Interviewer: The target is a DUF1858 domain-containing protein from Schleiferilactobacillus: MIQIKATTPVYDLVHAHPDIVGIMVDIGFTRIADPAVLNTVGHFVDLRKGARLMQISLAKVKQDFAKAGYEVVDNDQ

The starting nanobody, numbered sequentially, is: QLQLVESGGGLVQAGGSMRLSCAASRNSDIFEIGWHRQAPGKQRELVAKILLGTPTYADSVKGRFTISRDNTKNTVYLQMNSLKVEDTAVYYCAAGTLSSTNDYWGQGTQVTVSS

Predicted structure:
């Protein structure tokens, strides 16, 4: 599995792994597919913040990413 | 869907103050919310917005207008001071959300500044 941090900006995640856009849209982050939003908001939102803003569990986000072959690491320590 | 309802508009004399309110039907997934205005015969323009907690203002209103957000009431306010006749317009609340490709707009509230 590929490891990604929950605190990496979405902009950086998508540029390292373009398939992440589709995973995020399937979870419900539909707006991130808009390049204008990705190029602005994507620098300041990560998976942790996005989950909080959407009021969805980060655990659910991790499960959906794991199904796609990504391990989301959310430990800052 | 997100619904936005403006209130607080009306008639005010130049130099006066007015506060607009925008009630949102929910507080989740809004990354951007603010105010636009459109005067007769002019293009709609951004007045003020809050993007991820950071307010920004059009140059024409800096120092006179203040945008704020009360997340406990799902409400965004625009405090307008030192009003000028040129501020006369329909003021629209608008928001962008993470879950939709579309922006959401209120119906607008008329602000009329008389000399």
């Amino acid at each position: 599995m590929i490891q990604i941090k929950a605190t990496t900006p979405v902009y950086d995640l998508v540029h390292a792994h373009p398939d992440i856009v589709g995973i995020m849209v399937d979870i419900g982050f539909t707006r991130i597919a808009d390049p204008a939003v990705l190029n602005t908001v994507g620098h300041f939102v990560d998976l942790r913040k996005g989950a909080r803003l959407m009021q969805i569990s980060l655990a659910k986000v991790k499960q959906d990413f794991a199904k796609a072959g990504y391990e989301v690491v959310d430990n800052d320590q | 869907q997100l619904q936005l309802v403006e209130s607080g508009g009306g008639l005010v004399q130049a130099g006066g103050s007015m506060r607009l309110s925008c009630a949102a039907s929910r507080n989740s997934d809004i990354f951007e919310i603010g105010w636009h205005r459109q005067a007769p015969g002019k293009q709609r323009e951004l007045v003020a917005k809050i993007l991820l907690g950071t307010p920004t203002y059009a140059d024409s209103v800096k120092g006179r207008f203040t945008i704020s957000r009360d997340n406990t009431k799902n409400t965004v306010y625009l405090q307008m001071n030192s009003l000028k006749v040129e501020d006369t317009a329909v003021y629209y609340c608008a928001a962008g959300t993470l879950s939709s490709t579309n922006d959401y707009w209120g119906q607008g509230t008329q602000v009329t500044v008389s000399s």

Designer: Every structure and outcome here is a model's prediction, untested by experiment.

Interviewer: What does S28->Y/D29->I do in the binder's CDR1?

Designer: The model finds this mutant far less likely to bind. S28 originally rests against target Q55, while D29 touches target M54 and hydrogen-bonds to L53, backbone to backbone. The bulkier replacements may crowd that edge, but the mutant has no reliable placement to confirm it.

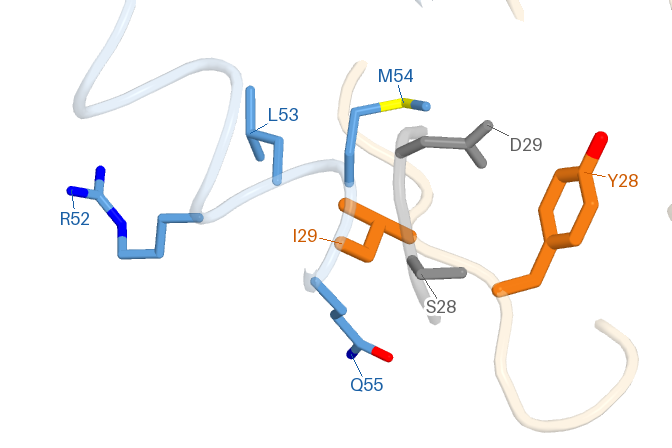
S28->Y/D29->I overlaid on the earlier pose, with old side chains gray, new ones orange, and target R52, L53, M54 and Q55 blue. Dashes in these pictures mark polar contacts in a single prediction; the description keeps to bonds found in a majority of the models.

Interviewer: And S28->T with L98->Q in CDR3?

Designer: Predicted binding becomes far less likely. Binder L98 lies against target L53 and M54, its backbone hydrogen-bonding to those of T30 and R31. Polar glutamine probably suits that greasy spot poorly, though the S28 substitution may contribute.

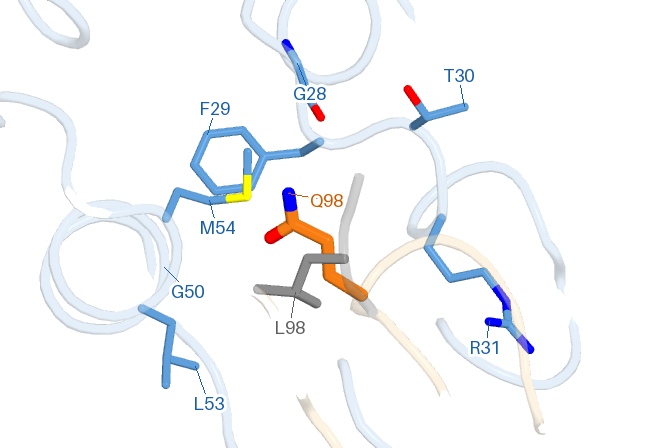
L98->Q overlaid on the earlier pose, near target T30, R31, L53 and M54.

Interviewer: What about T54->R/P55->I in CDR2?

Designer: It is about as likely to bind, by the model, so the starting sequence remains the working design. Neither original residue has a steady contact. The arginine reaches target F44 and binder L98 gains target F29, without evident benefit.

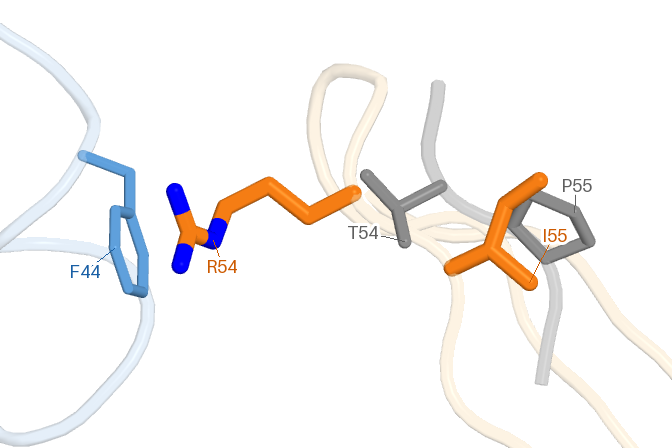
T54->R/P55->I with target F44.

Interviewer: And T97->S/N102->R in CDR3?

Designer: The predicted chance of binding hardly moves, and neither is kept. Both positions only graze target R31, before and after, which may explain the tolerance.

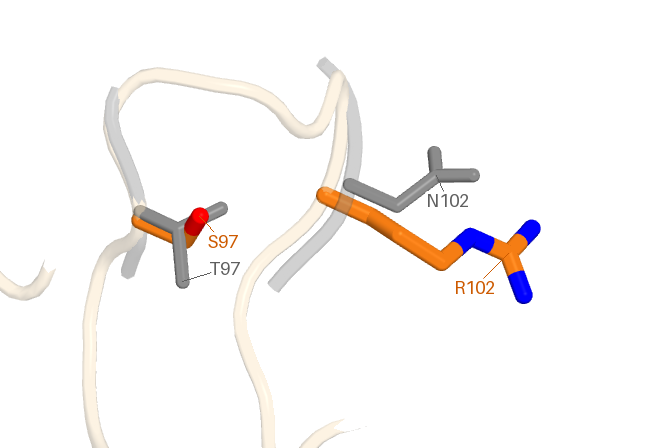
T97->S/N102->R, with no target residue close enough to draw.

Interviewer: How does S100->E/N102->W fare in that loop?

Designer: It is far less likely to bind, according to the model. Binder S100 only brushes target T30 and R31, and N102 is similarly peripheral, so the old contacts don't explain why the mutant finds no dependable pose.

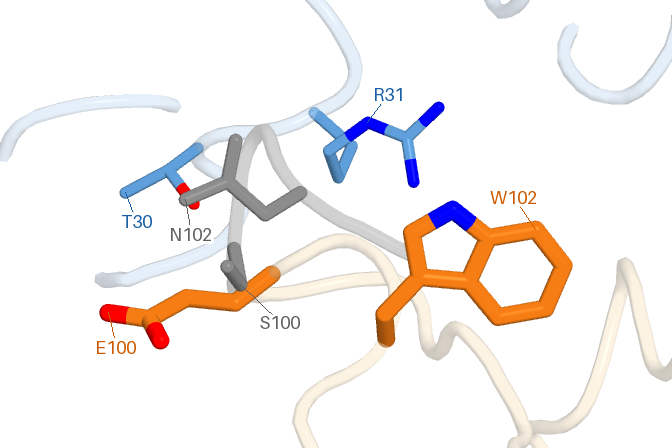
S100->E/N102->W beside target T30 and R31.

Interviewer: What about F31->I/S99->R, spanning CDR1 and CDR3?

Designer: The model rates binding far less likely and cannot place the mutant confidently. Binder F31 sits against target R31, V37 and V41, all helical residues, while S99 touches target M54 and makes a backbone hydrogen bond to T30. Isoleucine may cover less surface, or arginine may be too long.

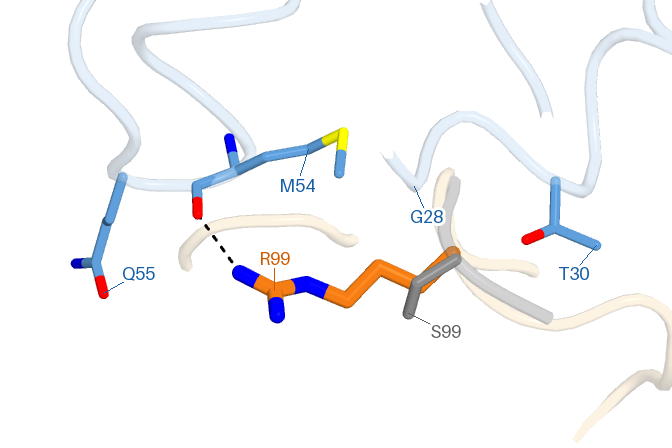
S99->R near target G28, T30, M54 and Q55.

Interviewer: And F31->G/S99->Q?

Designer: Again, binding is predicted to be far less likely. Glycine leaves nothing to cover the target's valines, and glutamine enlarges a small contact residue. Either could be responsible.

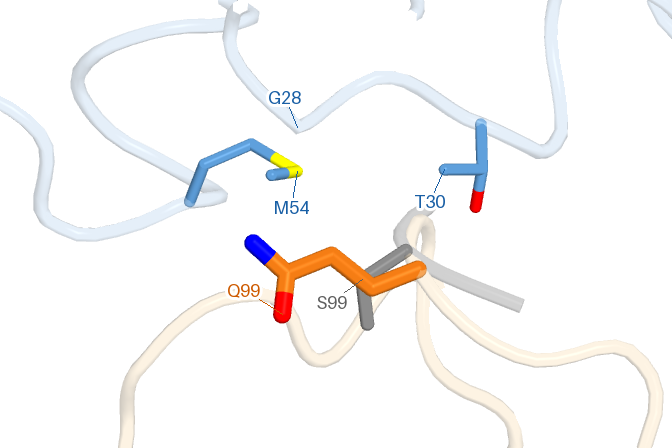
S99->Q near target G28, T30 and M54.

Interviewer: What happens with F31->Y/T101->L?

Designer: This mutant is more likely to bind, by the model, and becomes the working design. Tyrosine keeps the ring's packing and adds a hydrogen bond to target R31. In CDR3, T101 only skims target T30 and R31, whereas the longer leucine settles against them and D34. Either substitution, or both, could supply the gain.

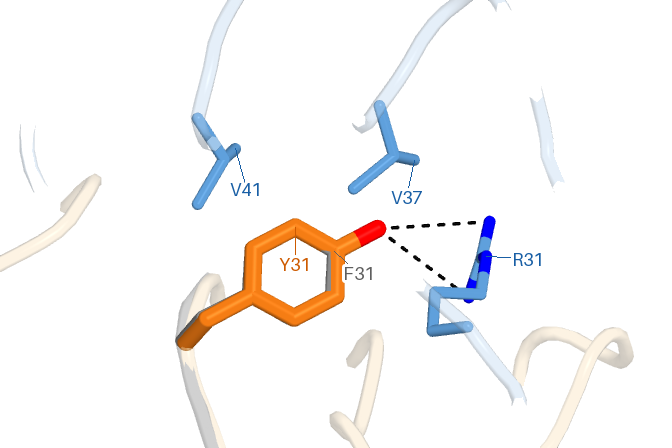
F31->Y with target R31, V37 and V41.

Interviewer: From there, what does L52->W/S100->D do?

Designer: The modelled likelihood of binding falls sharply, leaving no trustworthy pose. L52 in CDR2 contacts target V45, where tryptophan may be too large. Both mutants with an acid at binder position 100 fare badly, so charge is also a suspect.

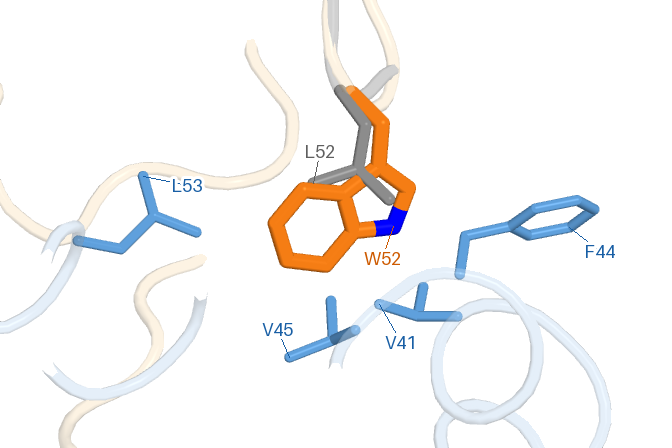
L52->W overlaid on the earlier pose, near target V41, F44, V45 and L53.

Interviewer: And D29->G/N102->Q?

Designer: The model makes binding far more likely, and both substitutions join the working design. G29 keeps the backbone hydrogen bond to target L53 but gives up contact with M54, while Q102 still only grazes target R31. No new contact explains the gain. Perhaps glycine lets CDR1 bend more comfortably, or removes an awkward charge beside hydrophobic residues, but its effect isn't isolated.

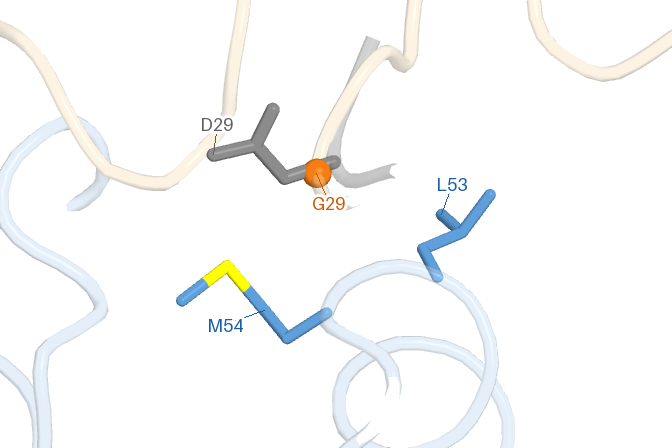
D29->G beside target L53 and M54.

Interviewer: What about T97->I/L98->H?

Designer: That mutant is predicted to be far less likely to bind, and its placement is uncertain. Binder L98 nestles among target F29, L53 and M54. Histidine, like glutamine earlier, probably matches these hydrophobic neighbours poorly, though isoleucine next door may also matter.

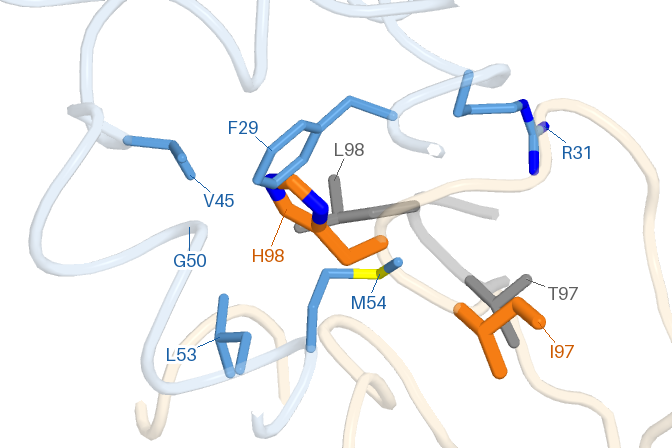
T97->I/L98->H overlaid on the earlier pose, near target F29, R31, L53 and M54.

Interviewer: What does the reversal Y31->F/L101->T do?

Designer: It makes binding less likely in the model. The tyrosine's hydrogen bond to target R31 disappears, threonine barely reaches the surface leucine covered, and binder L52 loses target F44. The working design keeps Y31 and L101.

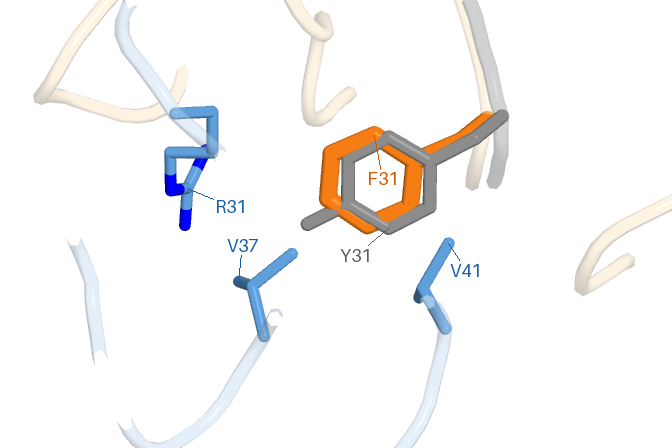
Y31->F with target R31, V37 and V41.

Interviewer: And Y31->F/Q102->H?

Designer: Binding is predicted to be about equally likely, so the working design stands. Phenylalanine keeps the packing without the hydrogen bond, and histidine stays peripheral. This suggests the hydroxyl is dispensable and L101 matters more, although histidine could be masking a loss.

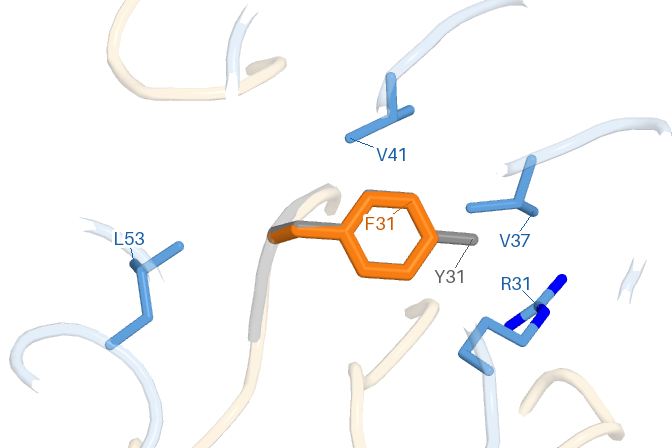
Y31->F with target R31, V37, V41 and L53.

Interviewer: How about G96->A/D103->G in CDR3?

Designer: By the model, this one is far less likely to bind. Binder D103 forms a salt bridge with target R31, which glycine cannot make. That is a plausible cause, but G96, though scarcely touching the target, may also shape the loop.

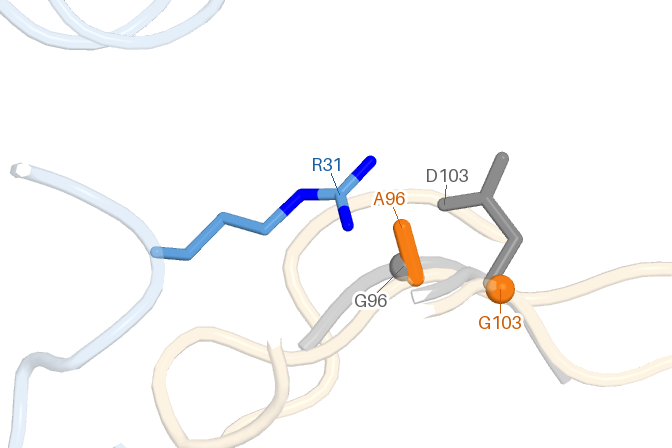
G96->A/D103->G around target R31.

Interviewer: And G29->A/S99->M?

Designer: Its predicted chance of binding drops steeply. Yet the backbone hydrogen bonds to target L53 and T30 survive, methionine keeps the contact with target M54, and alanine now touches it too. The contacts don't explain the drop; strain from larger side chains is one possibility.

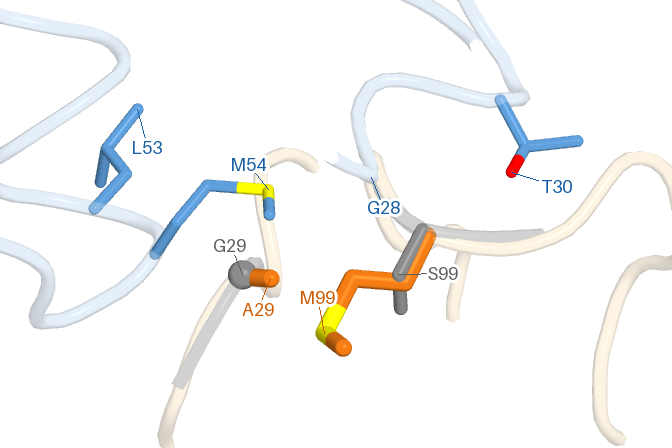
G29->A/S99->M near target G28, T30, L53 and M54.

Interviewer: What does G29->R/T97->A give?

Designer: A mutant the model considers far less likely to bind and cannot position reliably. Arginine may disturb the backbone's close approach to target L53, consistent with a preference for glycine there. T97 hardly touches the target, but its replacement could contribute.

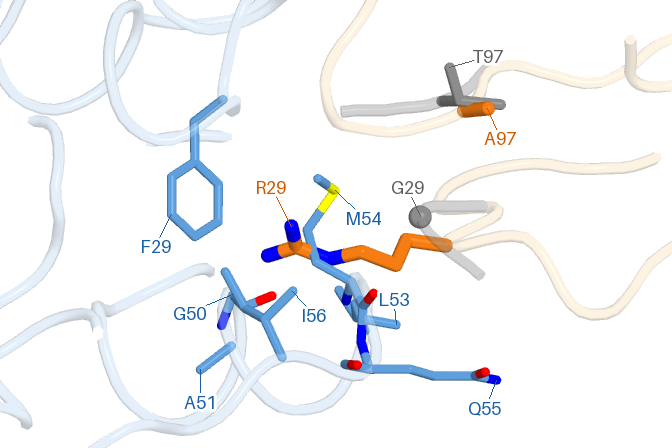
G29->R/T97->A overlaid on the earlier pose, near target F29, L53, M54 and Q55.

Interviewer: Which design comes out best overall?

Designer: The one carrying D29->G/F31->Y/T101->L/N102->Q, predicted to be far more likely to bind than the start, with a confidently modelled interface: QLQLVESGGGLVQAGGSMRLSCAASRNSGIYEIGWHRQAPGKQRELVAKILLGTPTYADSVKGRFTISRDNTKNTVYLQMNSLKVEDTAVYYCAAGTLSSLQDYWGQGTQVTVSS

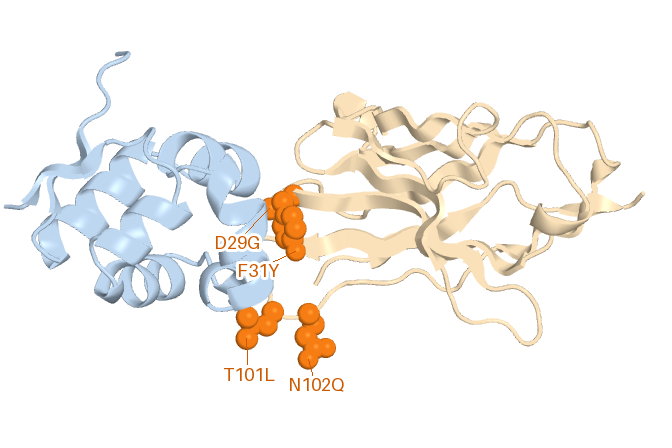
The final complex, with the target pale blue, the binder pale orange and side chains differing from the start as orange spheres.

Interviewer: So what does this target want from a binder?

Designer: The predictions favor surrounding target R31 with an aromatic ring at binder position 31, which also covers target V37 and V41, leucine at 101, and aspartate at 103 for the salt bridge. They favor leucine at binder position 98 against target F29, L53 and M54, and at binder position 52 against target F44 and V45. Small binder residues suit the close approaches: S28 beside target Q55, and G29 and S99 making backbone hydrogen bonds to target L53 and T30.

Because the substitutions come in pairs, individual preferences are inferences. With that caution, the predictions argue against bulk at binder positions 29, 52 and 99, polar residues at 98, acids at 100, and losing either the ring at 31 or the charge at 103.